The target is a DUF3168 domain-containing protein from Curtobacterium, or possibly one domain of it. The binding site spans several beta strands and the neighboring loops, which a 78-residue minibinder meets mainly with its first helix and second strand.

Target sequence: MSTTLATSDLTKLRDEITAAITAAGITAVAYLPDRLNPPLALVQPGSPYIEPSKTSRPGAVRWAIHHEVILLVAPGDKRHQTVSLDALIEDSLGALVPFGIDQVAQPYSLQIGQNGPSYFAARIQLTTTR

Starting binder sequence: SLVQEFRVSEEDVELVLILFLAMEPSPDETKVIFDFEASEEDGVNVIDIKEKNSDIEYRVELDKHDDGTVTVEIYRVN

Co-folded model of the target and the binder:
Amino acid sequence: MSTTLATSDLTKLRDEITAAITAAGITAVAYLPDRLNPPLALVQPGSPYIEPSKTSRPGAVRWAIHHEVILLVAPGDKRHQTVSLDALIEDSLGALVPFGIDQVAQPYSLQIGQNGPSYFAARIQLTTTR
Amino acid sequence: SLVQEFRVSEEDVELVLILFLAMEPSPDETKVIFDFEASEEDGVNVIDIKEKNSDIEYRVELDKHDDGTVTVEIYRVN
């Protein structure tokens, strides 16, 4: 029968995703790091994180495992941020093809206060089956 | 309750808070505004973070070290 999740399979999958983005020349982390320099990618569990795959049956469960890759670019002039985020999305999608790309959710901005710096971000949603 | 802790150089504190906040989805999907309010309590620097238009609220405690790094502890507030 098909696979079940073994000990450390989730850690290995997260590390594989992170390593693929890093191999593409993008700073990628799976946890909040000691040092940060955008542009960067953060790999985190999705919501839901894990659910039975639609191909599962009683006694033959396969798992759909969801991750999100959060892309962040440095503050700057809005045209530059937009171009930088698009490039980061393109490079990340190239690296993430093996990991079941579902979609890139609508880009968004985060702003500190009414007049503070604004950061552009995007989410790439991934689903792998194990 | 404590939801995240890390240690970064002082110049990276704002960025790491923004990255932490980017991890949380928001009902306003295209622009999210956070109000930061800084204070000091018993020698500890505090940043209270509240998302505009939601009940999401965090308390950040900052402990600056002699080597130029800062321990950042993030608590979720109900």

The structures and binding outcomes here are all predictions, with no measured affinities behind them.

The first design is L15D, in the binder's helix, where the leucine rests against target L36, P38 and Y119. With L15D, the binder is predicted to bind more tightly than the starting design. The aspartate forms a salt bridge with target R35 and a hydrogen bond to the backbone of target L36. These polar interactions probably outweigh the lost hydrophobic contact, even though binder D12 now sits near the like-charged target D34. L15D is carried forward as the running best.

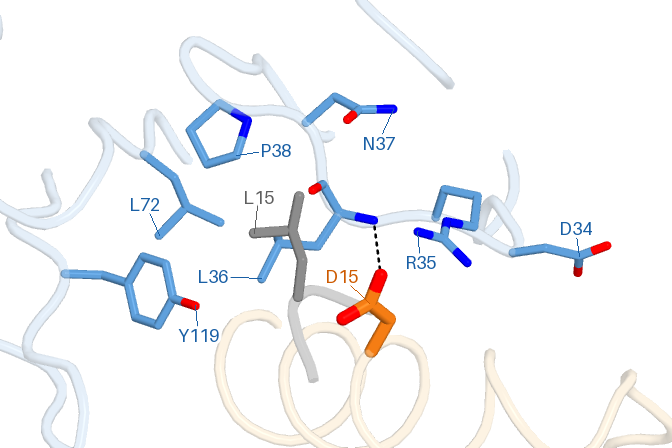
L15D beside target R35, L36, P38 and Y119, with the old side chain gray, the new one orange and target residues blue. Here and below, any dashes link polar atoms that lie close in one sampled model; a bond that most other predictions lack is treated as absent in the text.

V44I changes a valine in the binder's third strand that has no consistent contact with the target. The variant shows about the same predicted binding. Isoleucine makes no regular contact either, so the extra carbon presumably has nothing to act on. The running best stays as it is.

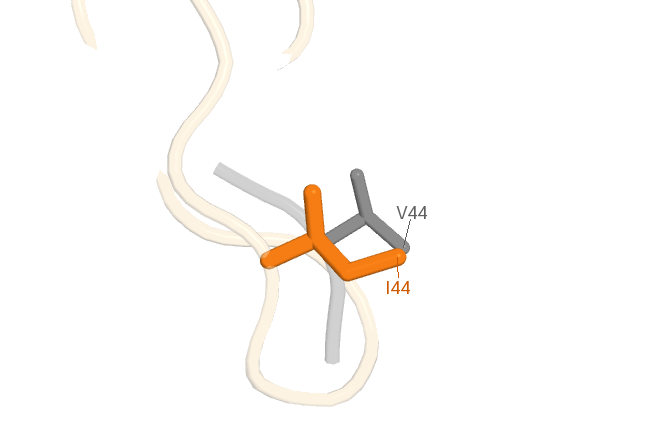
V44I, with no target residue near enough to draw.

V32A is in the binder's second strand. The valine leans on target L110 while its backbone pairs with target S109 and Q111. Modelled binding drops sharply, and the variant cannot be placed reliably on the target. Alanine offers less hydrophobic surface and favors strands less than valine does, and either could undermine the pairing.

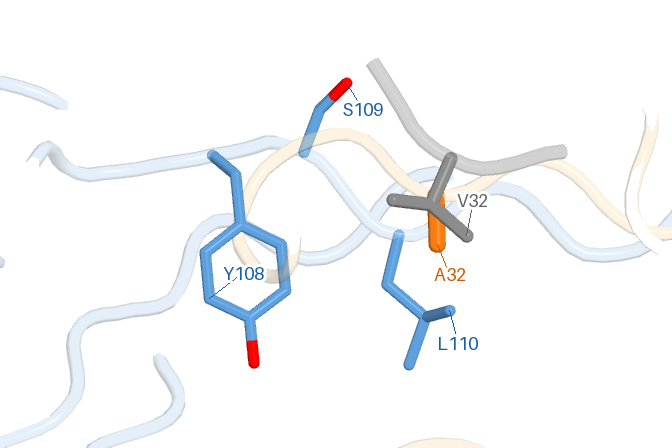
V32A overlaid on the earlier design's pose, with target Y108, S109 and L110.

Further along that strand comes F34V. The phenylalanine contacts target L110, and its backbone hydrogen-bonds to target Q111 and G113. Computationally, this binder compares unfavorably with the running best. Valine keeps those interactions and also reaches target I112, but the salt bridge from binder D15 to target R35 disappears. Removing the ring may shift how the binder's helix sits against its sheet.

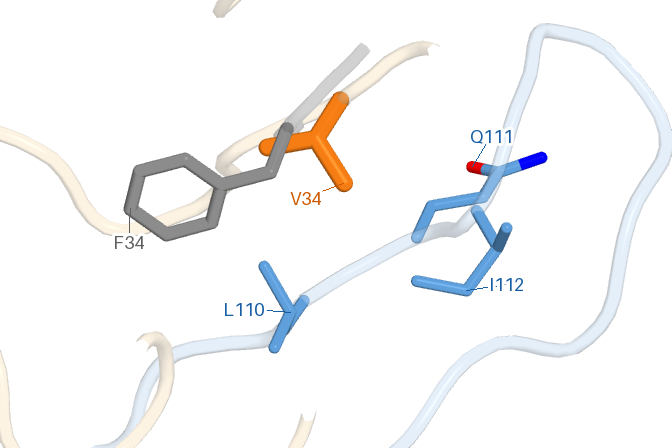
F34V with target L110, Q111 and I112.

F20Y adds a hydroxyl to a binder helix residue that only grazes target L32. With F20Y, the binder is expected to bind less tightly. Tyrosine is just as peripheral, while binder I18 loses its contact with target Y119. The local contacts do not explain the decline.

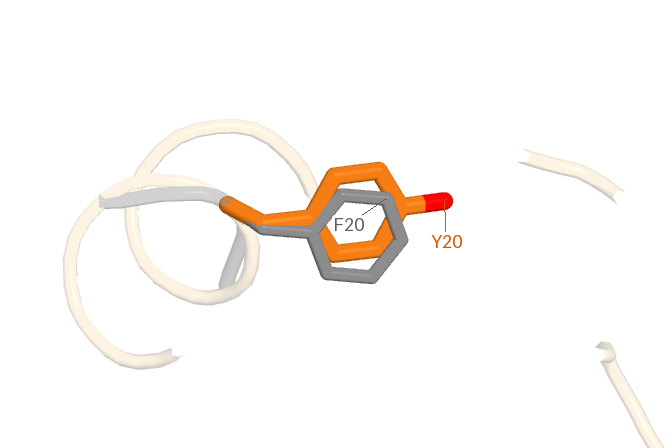
F20Y, with no target residue close enough to be shown.

A22Q replaces a helix alanine that sits against target L72 and hydrogen-bonds through its backbone to target R123. The A22Q variant shows much poorer predicted binding, and no dependable binding geometry emerges. A likely reason is that the helix lies too close to the target here to accommodate a long polar side chain.

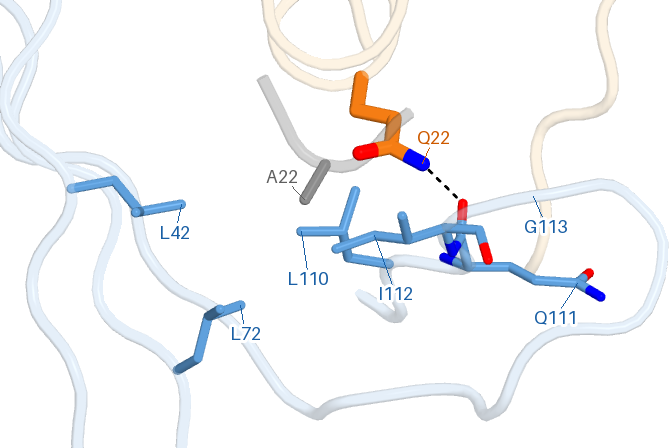
A22Q with target L42, L72, L110 and I112.

F20E puts a negative charge in place of the ring that brushes target L32. Binding falls, according to the model. Glutamate also hardly reaches L32, and binder I18 again loses target Y119, although binder K52 gains a hydrogen bond to target Q114. Both substitutions at position 20 add polarity, so phenylalanine may help seat the helix indirectly.

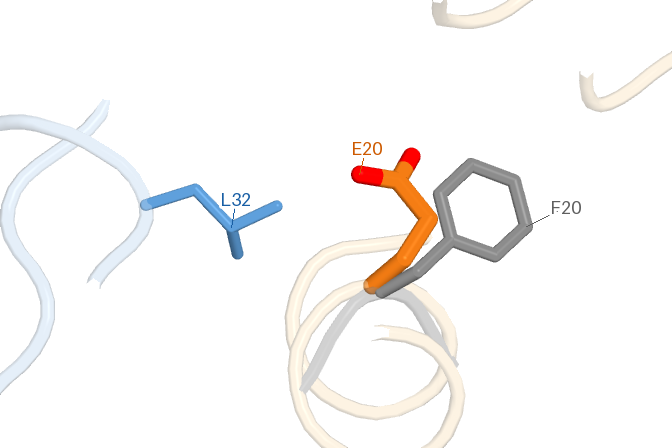
F20E next to target L32.

L19W enlarges a helix leucine nestled among target L32, P33, L36 and L42. In the calculations, this binder fares far worse than the running best. Tryptophan keeps those neighbors and adds target L40 and L72, and binder E11 pairs with target R35. However, binder D15 loses its salt bridge and binder M23 loses its backbone hydrogen bond to target Q44. The bulky ring probably displaces the helix, so touching more residues need not mean a better fit.

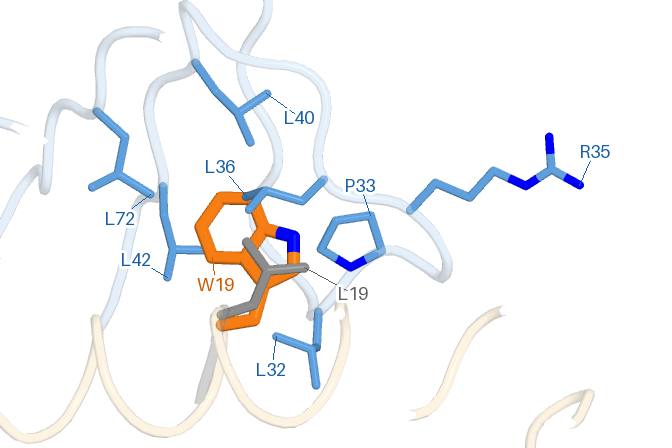
L19W among target L32, P33, L36, L40, L42 and L72.

F34L swaps the strand phenylalanine beside target L110 for leucine. With F34L, the binder is predicted to bind far less tightly, and its position on the target becomes uncertain. Hydrophobicity alone is evidently not enough. Valine may have done less harm because its beta-branched shape suits a strand.

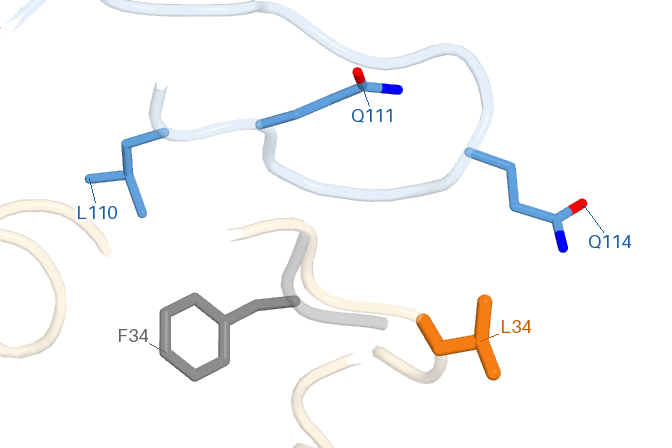
F34L superimposed on the earlier design's pose, with target L110, Q111 and Q114.

L19N puts a small amide where the binder's leucine meets target L32, P33, L36 and L42. This variant shows poorer computed binding. Asparagine hydrogen-bonds to the backbone of target P33 and R35, but no longer reaches L32 or L42, and the binder's D15 salt bridge is lost. Taken with the tryptophan result, this suggests the patch prefers a medium-sized hydrophobic residue.

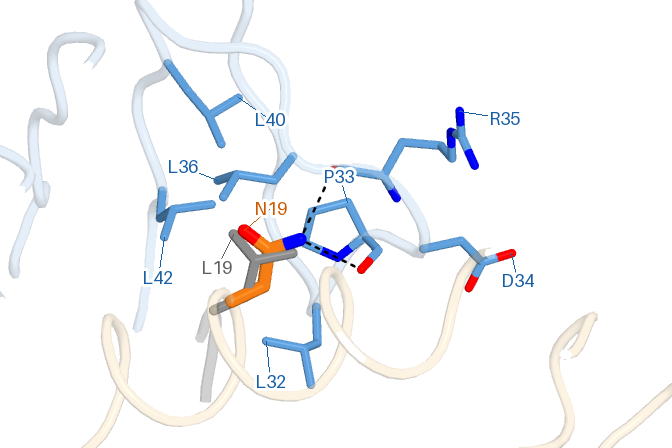
L19N with target L32, P33, R35, L36 and L42.

V32E introduces a charge at the strand valine that touches target L110 and pairs with target S109 and Q111. Modelled binding drops. The backbone pairing survives, but the L110 contact goes, as do the binder's D15 salt bridge and its A22 contact with target L72. Like alanine, glutamate seems a poor stand-in for a branched hydrophobic side chain.

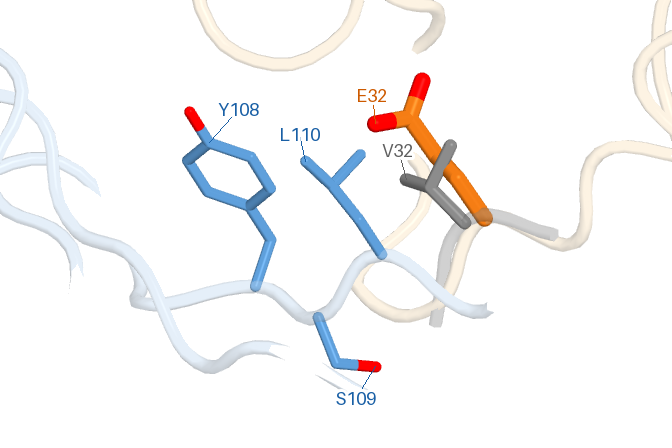
V32E beside target Y108, S109 and L110.

F36Y alters a phenylalanine in the binder's second strand that lies against target I112. Computationally, it compares very unfavorably with the running best. Tyrosine still meets I112, but binder D15 loses its salt bridge and binder I33 loses target Q111. The hydroxyl may be awkward to accommodate, though the contacts do not account for so large a penalty.

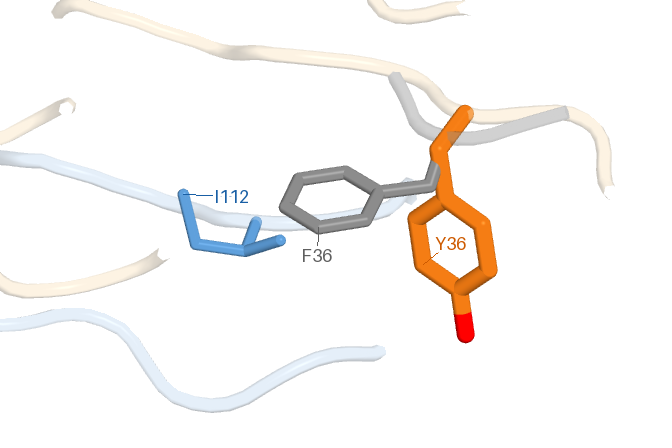
F36Y against target I112.

F34S puts a small polar residue in place of the ring next to target L110, where the binder's backbone pairs with target Q111 and G113. With F34S, the binder is expected to bind much less tightly, and the model finds no convincing placement. Serine, leucine and valine all trail phenylalanine, which points to a structural role for the ring.

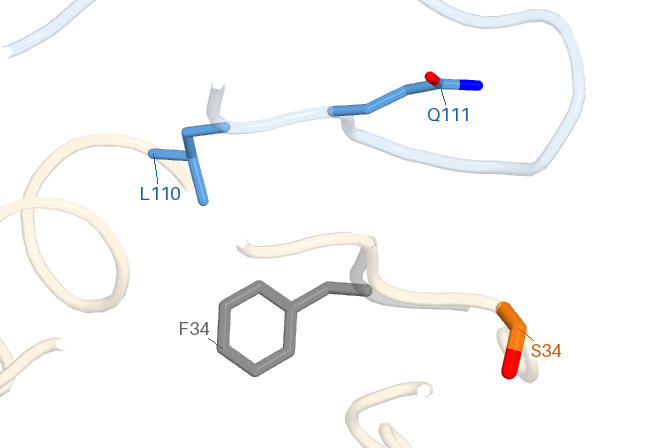
F34S laid over the earlier design's pose, with target L110 and Q111.

T30S removes a methyl group in the loop leading into the binder's second strand. The threonine touches target Q106 and hydrogen-bonds through its backbone to target S109. The T30S variant shows weaker predicted binding. Serine keeps the backbone pairing but loses Q106, and the binder's D15 salt bridge goes too. The methyl probably helps hold this end of the pairing in place.

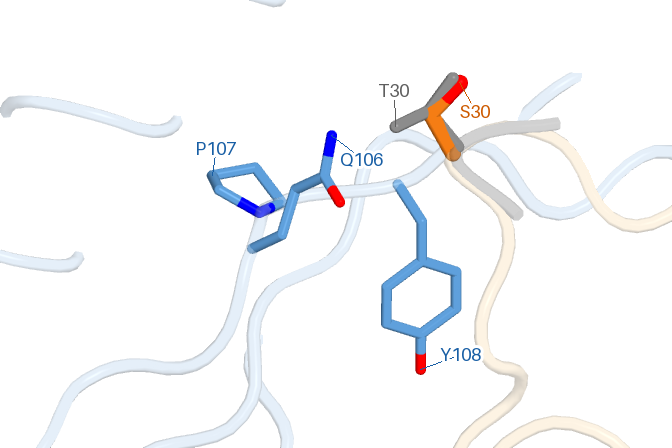
T30S near target Q106, P107 and Y108.

M23Q changes a helix methionine that lies across target L42, Q44 and I70, with a backbone hydrogen bond to Q44. Binding falls steeply in the model. Glutamine still touches L42 and I70 and hydrogen-bonds to target Q44 and R123. Yet binder L19 loses target L42, binder A22 loses target L72, and the D15 salt bridge breaks. The new hydrogen bonds probably cannot repay the cost of putting an amide against this largely nonpolar surface.

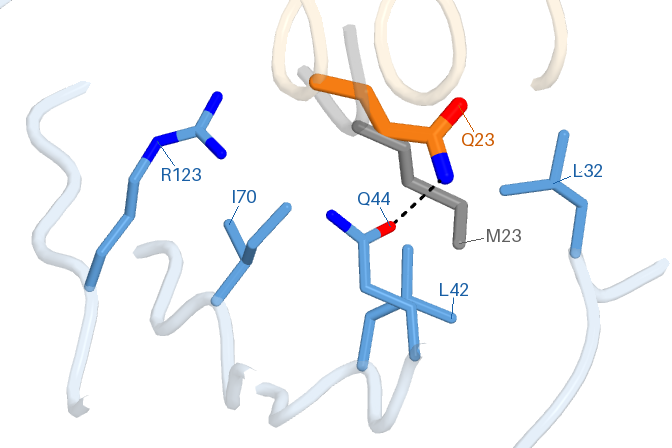
M23Q with target L32, L42, Q44, I70 and R123.

F36N replaces the binder's ring beside target I112 with a short amide. By calculation, this binder does worse than the running best. Asparagine maintains the I112 contact and binder D12 no longer crowds target D34, but the D15 salt bridge is again missing. Both substitutions here bring a polar group next to isoleucine, which may be the shared problem. Why tyrosine costs more is unclear.

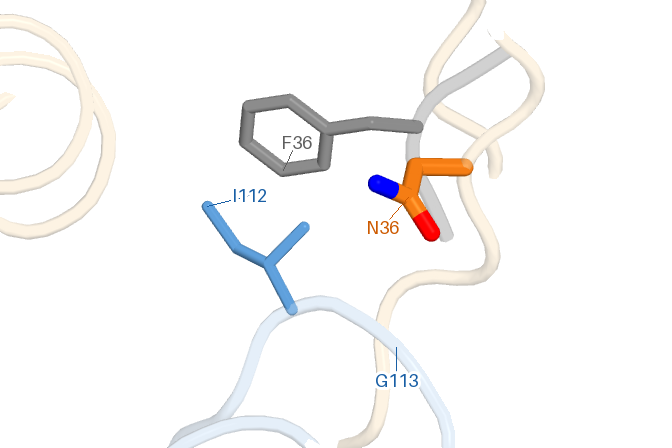
F36N with target I112 and G113.

V16A trims a helix valine that presses against target D34. With V16A, the binder is predicted to bind much more tightly. Alanine meets target P33 instead, as do binder F6 and V8, while binder L19 trades P33 for D34. The like-charge encounter between binder D12 and target D34 disappears, and D12 forms a salt bridge with target R35. Alanine favors helices more than valine does, and its smaller size probably lets the target loop settle more comfortably. V16A is carried forward.

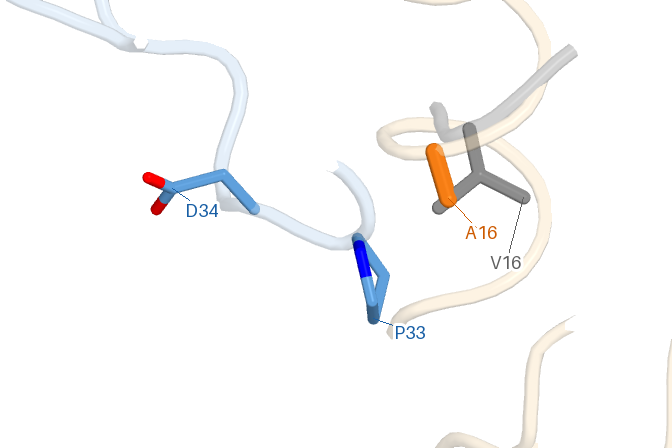
V16A beside target P33 and D34.

The best design overall combines L15D and V16A. Its predicted binding is far better than that of the starting design, and its interface is modelled with confidence.

Final binder sequence: SLVQEFRVSEEDVEDALILFLAMEPSPDETKVIFDFEASEEDGVNVIDIKEKNSDIEYRVELDKHDDGTVTVEIYRVN

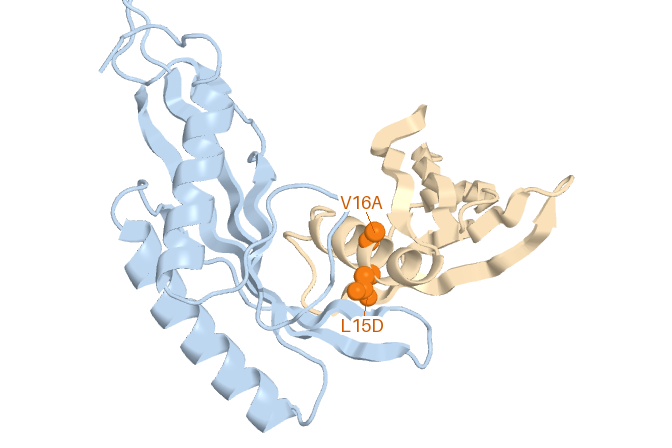
The final complex, with the target pale blue, the binder pale orange and the side chains that differ from the start as orange spheres.

For this target, the predictions favor a binder strand paired with the backbone of target S109, Q111 and G113. That strand does best with valine at binder position 32 and phenylalanine at 34 and 36, facing target L110 and I112, and with threonine leading in at 30.

On the binder's helix, they favor aspartate at 15 to engage target R35, a salt bridge that many of the weaker designs lose. They also favor alanine at 16 and 22, leucine at 19 and methionine at 23 over the hydrophobic surface around target L32, L36 and L42, and phenylalanine at 20. The changes they discourage are added bulk at 16, 19 or 22, polar groups at the hydrophobic positions, and smaller side chains along the paired strand.